Q: The target is 4a-hydroxytetrahydrobiopterin dehydratase from Chloroflexota.

Target sequence: MSDVLLDHDQVRALLDEAGLTAWKVVENALERTFATEGWPTSLLLTNAIGYICEAAWHHADIHVSYNRVVVHLTTHSAGGITMKDVELARKIEEITMWRPAEGAALSGIQRPFVS

Starting binder: GPDVEARIRRLRDEDDGGVIFDIEIRLLGRVIYRTRRRPGPPEIVPVYPDDDDDDDDEDGEPLANVLFTRRAFFVNYRDRNGRKRSRPYKLPVQ

Co-folded model of the target and the binder:
């Protein structure tokens, strides 16, 4: 069931409804490009994404550059994008872009370090 | 007409005012699926024949897969030529 191949319109509908506006369809994969403020941030982000992928038991291709991390999600056994990719994209975005709420005990980083 | 047809009726629960969709899906003139559902997380529902007492688990294929999102559903089926098709329908939540 989770390995049902999704077409472009179905993926777009799922991304739109989840508010995943930074993710797009590139060929047979979901792509997210994170801008980072430098190499240490790029490595930290990559490790966080890797942890999430391992916990989900579904893995991304990750390209790490000095100020950029590019993530591709696809289900190779299905030959394209499935609900596994969409659910993982949602979780990656949720965790990597999480910031403390206004007025919370945690103040959060005072500059955009990942976008 | 089209291979897939759907009838959607938007209902209100008198107790909490929530939206319920009464959905009927036809494939080639036959009703293959009826459901009442509330808006919710995305879900893929396989649709099988009613009288399928065939125990062939390895090759059993549904008549269609219905992908439900909050504001739409997609009926994914194979046409008479074996080609994969998808027919979208809106769910008016408002």
């Amino acid at each position: 069931m989770s390995d049902v191949l999704l077409d472009h319109d179905q993926v777009r509908a799922l991304l739109d409804e989840a508010g995943l506006t930074a993710w797009k369809v590139v060929e047979n994969a979901l792509e997210r490009t994170f801008a980072t403020e430098g190499w240490p941030t790029s490595l930290l982000l990559t490790n966080a994404i890797g942890y999430i992928c391992e916990a989900a038991w579904h893995h991304a291709d990750i390209h790490v550059s000095y100020n950029r991390v590019v993530v591709h999600l696809t289900t190779h056994s299905a030959g394209g994008i499935t609900m596994k990719d969409v659910e993982l994209a949602r979780k990656i975005e949720e965790i990597t872009m999480w910031r403390p709420a206004e007025g919370a005990a945690l103040s959060g980083i005072q500059r955009p370090f990942v976008s | 007409g089209p291979d897939v047809e759907a009838r959607i009726r938007r209902l209100r629960d008198e107790d909490d005012g929530g939206v319920i969709f009464d959905i009927e899906i036809r494939l080639l003139g036959r009703v293959i699926y009826r459901t009442r559902r509330r808006p919710g997380p995305p879900e893929i529902v396989p649709v099988y024949p009613d009288d399928d007492d065939d125990d062939d688990d390895e090759d059993g294929e549904p008549l269609a897969n219905v992908l439900f999102t909050r504001r739409a559903f997609f009926v994914n089926y194979r046409d008479r030529n074996g080609r994969k098709r998808s027919r979208p329908y809106k769910l008016p939540v408002q």

A: All structures and outcomes here are computed predictions, with no binding measurements behind them.

Q: The first step changes the binder by I44->M and R70->H. I44, on a strand, rests against target V4 and M83, while loop residue R70 makes a backbone hydrogen bond to target E17. What happens?

A: The modelled interface improves, and this becomes the baseline. M44 touches V4 but not M83, H70 keeps the backbone bond, and binder L67 gains contact with target L14. Flexible methionine may let the nonpolar surfaces settle together, though either change could be responsible.

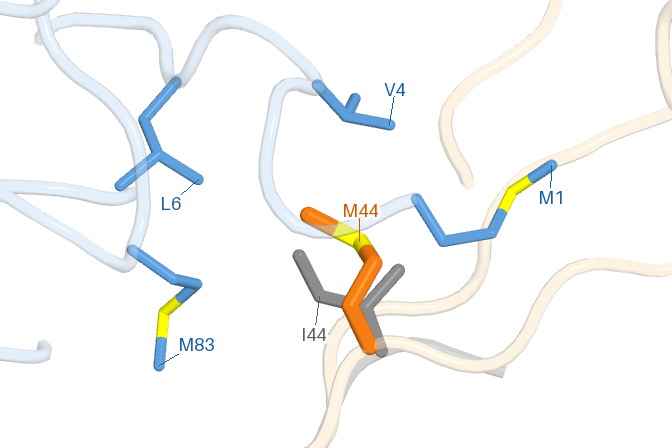
Binder change I44->M is shown near target M1, V4, L6 and M83, with the old side chain gray, the new one orange and target residues blue. Here and below, any dashes link polar atoms that lie close in one sampled model; some don't hold up in repeat predictions, and the text doesn't count them.

Q: What about D54->E, A72->Q and P88->A? On the binder's strands, A72 grazes target E17 and P88 has no lasting target contact. Neither does D54, in a loop.

A: The variant ranks better, so all three carry forward. Q72 brushes target A13 and E17, while E54 and A88 stay off the interface. These contacts do not explain the gain.

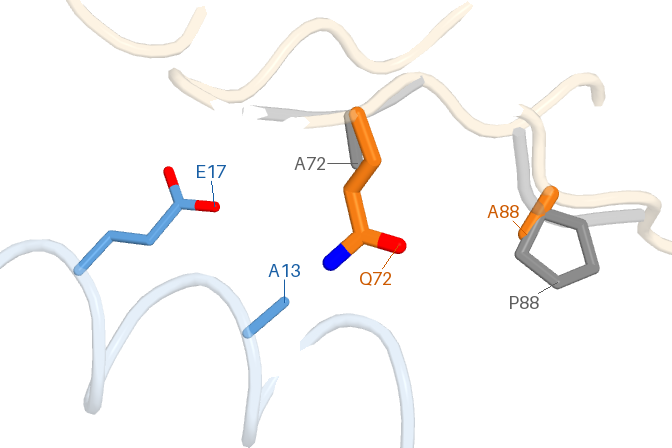
Binder changes A72->Q and P88->A appear with target A13 and E17.

Q: Next come H70->Q, Q72->L and S86->N. H70 has its backbone bond to target E17, Q72 skims target A13 and E17, and strand residue S86 hydrogen-bonds to target Q10.

A: This set underperforms in silico and is dropped. Q70 keeps the backbone bond and also leans on E17, L72 stays peripheral, and N86 bonds to target D7 instead of Q10. The larger side chain at 86 may fit less well, but its effect is not isolated.

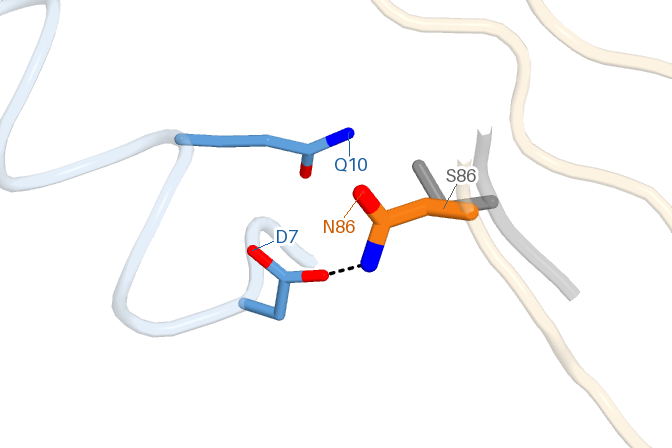
Binder change S86->N is drawn beside target D7 and Q10.

Q: How do P42->I and N76->H fare? Loop residue P42 lies against target L14, and N76, on a strand, hydrogen-bonds to target Q10.

A: The pair is predicted to be highly damaging, and the baseline stays. The binder cannot be placed reliably, so its new contacts are unknown. Proline may shape the loop, and histidine may not reproduce the amide's bonding geometry.

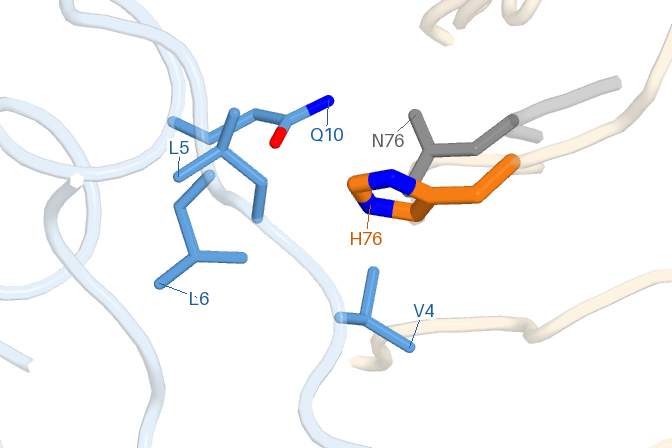
Binder change N76->H is shown with target V4, L5, L6 and Q10.

Q: And P42->I with M44->T? That alters the binder's contacts with target L14 and V4, respectively.

A: It ranks far worse and is discarded, with no dependable binding position. Threonine may be too short and polar to cover V4. However, this step shares P42->I with the previous one, so losing proline could account for both.

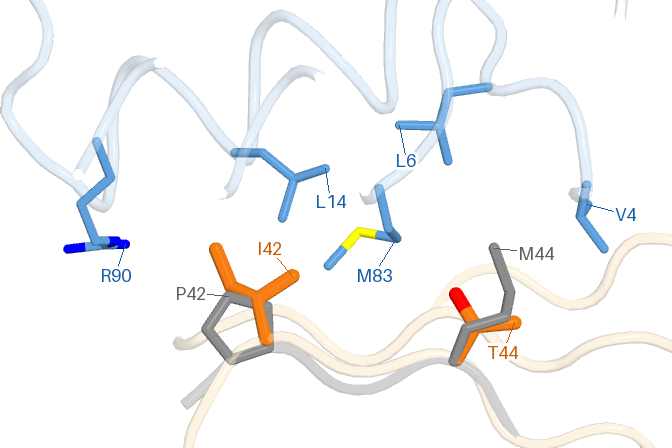
Binder changes P42->I and M44->T are overlaid on the earlier pose, near target V4, L6, L14 and M83.

Q: What of P42->Q and T69->H? Both loop residues touch target L14, and T69 also hydrogen-bonds to target E17.

A: The modelled interface deteriorates sharply, so neither is kept. The binder's placement is uncertain. Compact proline and threonine plausibly fit around L14 more easily than larger polar groups do.

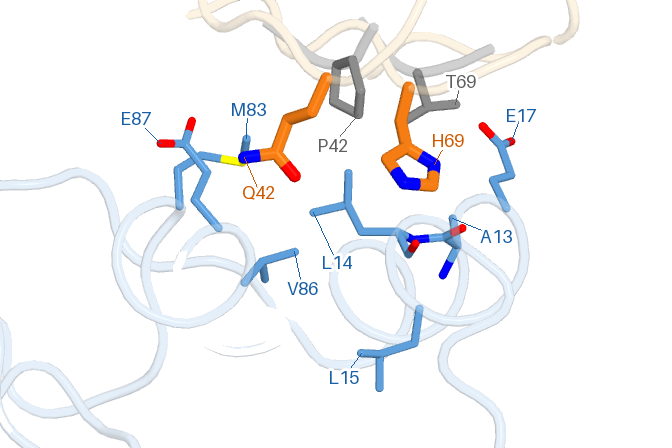
Binder changes P42->Q and T69->H are laid onto the earlier pose, with target A13, L14, E17 and M83 among the residues drawn.

Q: The next step pairs L11->H with S86->A. L11, on the binder's first strand, has no persistent target contact, and S86 bonds to target Q10.

A: This variant strongly outperforms the baseline in silico and replaces it. H11 remains off the interface, and A86 only grazes target D7 and Q10. The serine's hydrogen bond thus appears dispensable. A small nonpolar group may sit more easily here, but the contacts do not explain so large a gain, and H11 may contribute.

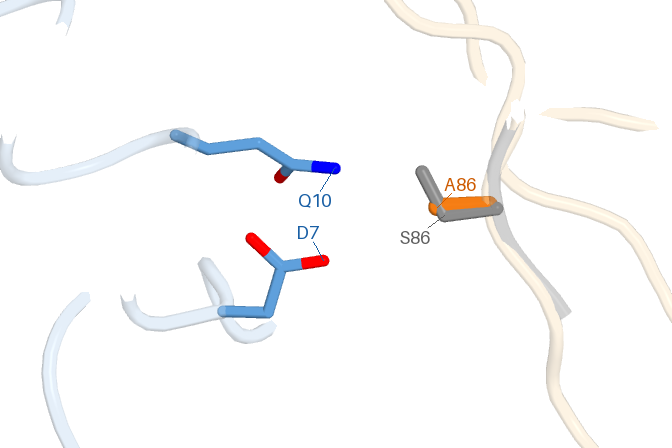
Binder change S86->A appears next to target D7 and Q10.

Q: What follows from Q72->R and A86->E? Q72 lightly touches target A13 and E17, as A86 does target D7 and Q10.

A: The design ranks far worse and is set aside. R72 packs against A13 and forms a salt bridge with E17. E86 presses on Q10, but brings its negative charge close to target D7 and D9. That repulsion probably outweighs whatever the salt bridge offers.

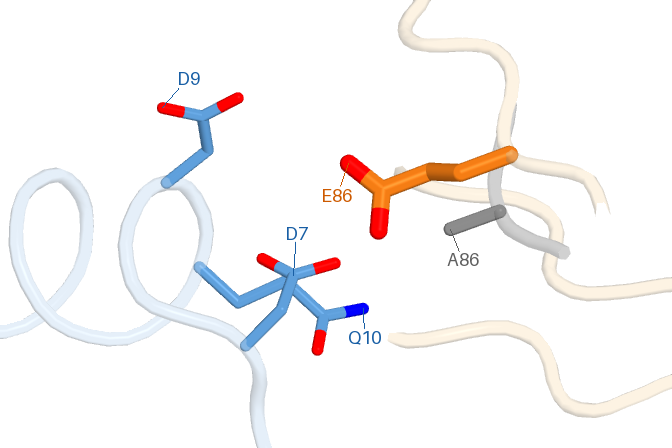
Binder change A86->E is shown with target D7, D9 and Q10.

Q: Then there are P46->W and L67->G, both on strands. P46 meets target M1, and L67 now lies against target Q10, L14 and M83.

A: Together they are predicted to be severely damaging, leaving the baseline in place. No trustworthy arrangement emerges. Glycine removes a central nonpolar side chain and may loosen the strand, while tryptophan may be too bulky near M1.

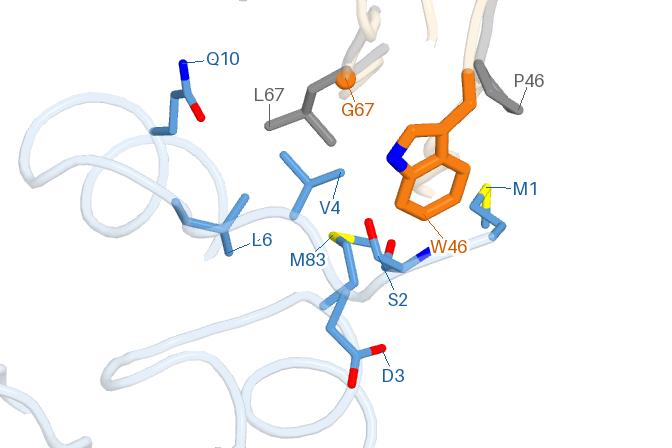
Binder changes L67->G and P46->W are superimposed on the earlier pose, near target M1, V4, L6, Q10 and M83.

Q: How about P46->M and Y48->L? P46 sits against target M1, which loop residue Y48 just brushes.

A: The pair underperforms by a wide margin in silico and is not retained. M46 reaches both M1 and V4 of the target, while L48 has no steady contact. The extra reach may not make up for losing proline's rigidity or tyrosine's ring, though the contacts alone leave the drop unexplained.

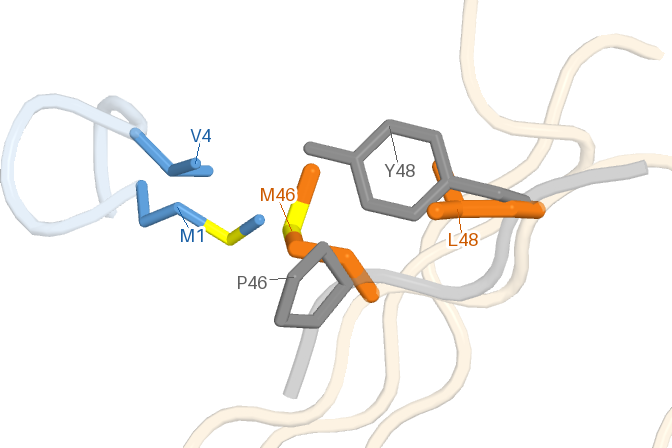
Binder changes P46->M and Y48->L are drawn with target M1 and V4.

Q: Next are N65->H, L67->V and F74->L, all on strands. N65 contacts target V4, L67 covers target Q10, L14 and M83, and F74 rests on target Q10 and A13.

A: The modelled interface deteriorates greatly, and the baseline holds. The binder has no clear placement. Valine and leucine are nonpolar but smaller than what they replace, so they may leave gaps against the target helix. H65 could also be at fault.

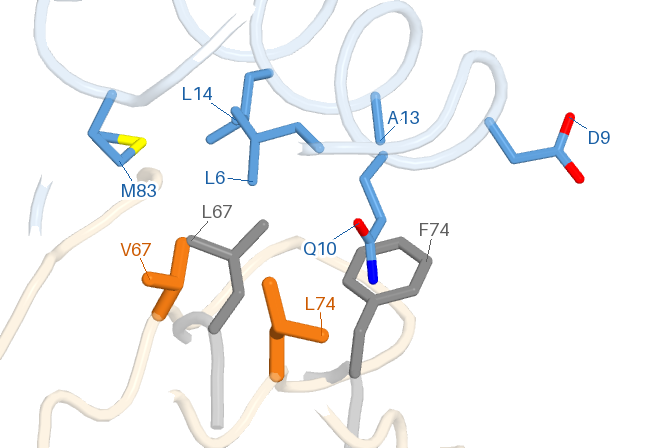
Binder changes F74->L and L67->V appear near target Q10, A13, L14 and M83.

Q: What do R71->Y and F74->S do? Loop residue R71 lies along target E17 and makes a backbone hydrogen bond to it, while F74 covers target Q10 and A13.

A: They rank far worse and are dropped. The complex is too uncertain for contacts to be read. Serine presumably cannot replace the broad ring against the helix, and tyrosine removes a positive charge near acidic E17.

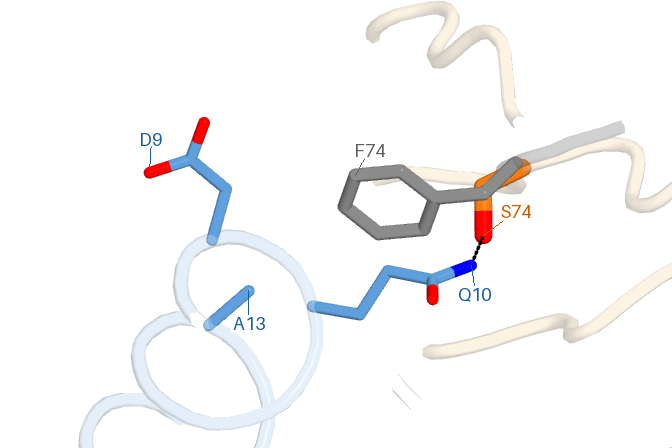
Binder change F74->S is shown beside target D9, Q10 and A13.

Q: And Y48->R with F74->E? Y48 has only its glancing contact with target M1, and F74 is the ring over target Q10 and A13.

A: This combination is predicted to be very damaging and is not adopted. No reliable binding position is found. Glutamate would trade aromatic packing for a negative charge near target D7 and D9, a likely penalty, although R48 cannot be ruled out.

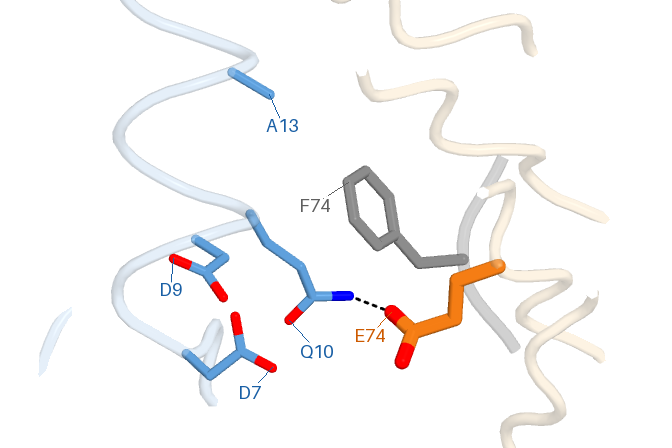
Binder change F74->E is drawn with target D7, D9, Q10 and A13.

Q: What about L67->F and H70->E? L67 sits among target Q10, L14 and M83, and H70 makes the backbone bond to target E17.

A: In silico the variant underperforms heavily, so the baseline stands. F67 keeps those contacts and adds target L6, and binder R71 gains a salt bridge to target D16. E70 retains the backbone bond but puts a like charge beside E17. Repulsion there, or crowding by the new ring, may cancel the added contacts.

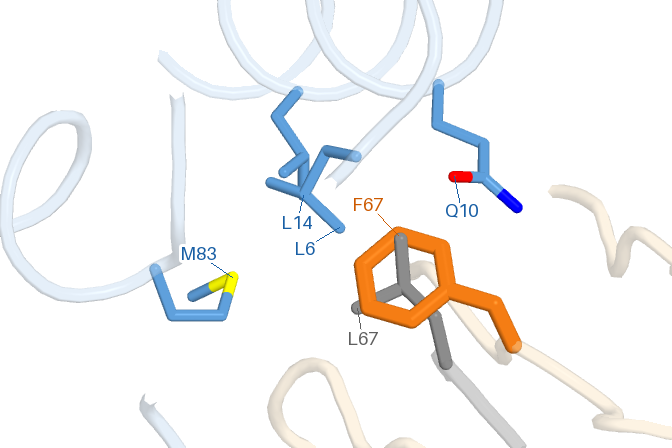
Binder change L67->F appears among target L6, Q10, L14 and M83.

Q: Another step combines L67->E and N76->K. L67 packs against target Q10, L14 and M83, and N76 hydrogen-bonds to that same Q10.

A: The modelled interface deteriorates severely, and both are discarded. The binder's position is unresolved. Burying a charge against L14 and M83 is probably costly, and lysine is a poor geometric substitute for a short amide.

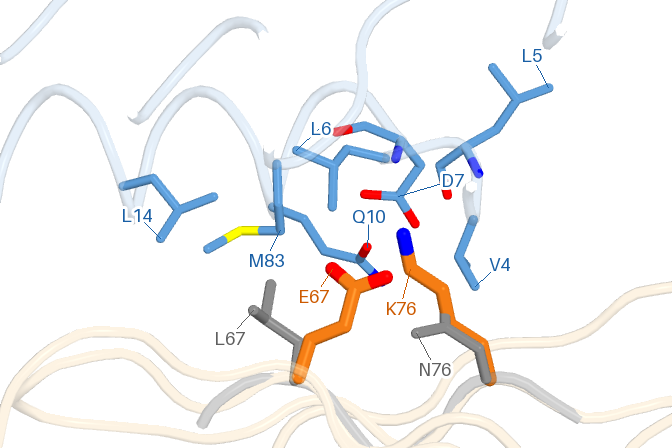
Binder changes L67->E and N76->K are overlaid on the earlier pose, near target L6, D7, Q10, L14 and M83.

Q: How do L67->S and R71->A compare? They replace the leucine over target Q10, L14 and M83 and the arginine lying along target E17.

A: The result ranks far worse than the baseline, which is kept. There is no dependable complex to inspect. Both side chains shrink, so lost packing at either site is a reasonable explanation.

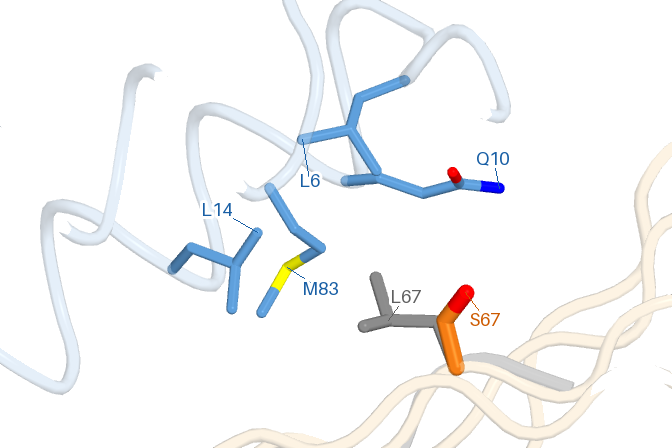
Binder change L67->S is laid onto the earlier pose beside target L6, Q10, L14 and M83.

Q: What happens with M44->Y and F74->Q? In this baseline M44 touches target V4 and M83, and F74 lies on target Q10 and A13.

A: The changes are predicted to be strongly damaging and do not carry forward. The binder again lacks a reliable placement. Tyrosine may be too wide where methionine can bend, and glutamine gives up the flat nonpolar face at 74.

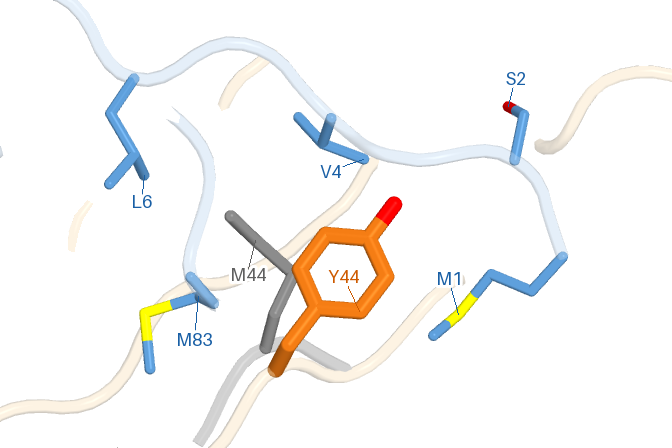
Binder change M44->Y is superimposed on the earlier pose with target M1, S2, V4, L6 and M83.

Q: Which design ranks best overall?

A: The one from the seventh step, carrying L11->H, I44->M, D54->E, R70->H, A72->Q, S86->A and P88->A. It ranks far better than the start, and its interface is predicted with confidence.

Its sequence: GPDVEARIRRHRDEDDGGVIFDIEIRLLGRVIYRTRRRPGPPEMVPVYPDDDDEDDDEDGEPLANVLFTHRQFFVNYRDRNGRKRARAYKLPVQ

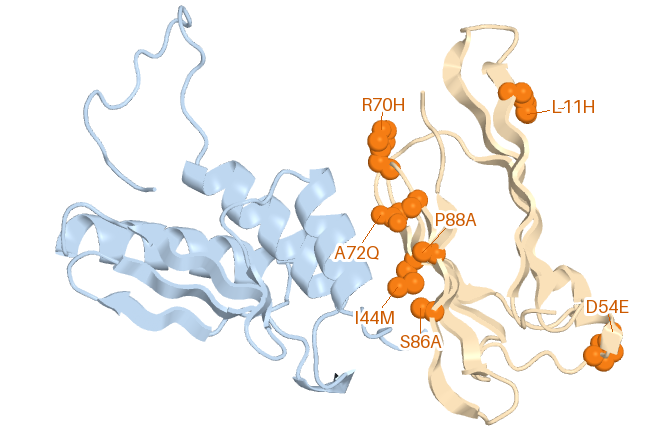
The whole final complex is shown with the target pale blue, the binder pale orange and side chains that differ from the start as orange spheres.

Q: What does this target want from a binder?

A: The predictions favor a closely fitted nonpolar center: binder leucine 67 against target Q10, L14 and M83, phenylalanine 74 over target Q10 and A13, and a flexible methionine 44 on target V4 and M83. Around it, binder P42, P46 and N65 cover target L14, M1 and V4, respectively.

They also favor short hydrogen-bonding side chains, with binder N76 meeting target Q10 and binder T69 meeting target E17, which is further held by backbone bonds from binder H70 and R71. Binder position 86 does best small and uncharged.

Because changes always come in groups, each preference is an inference. On that basis, the predictions argue against shrinking binder L67 or F74 or making them polar, replacing the interface prolines, and placing acidic residues near target D7, D9 or E17. Extra contacts alone do not ensure a better modelled interface.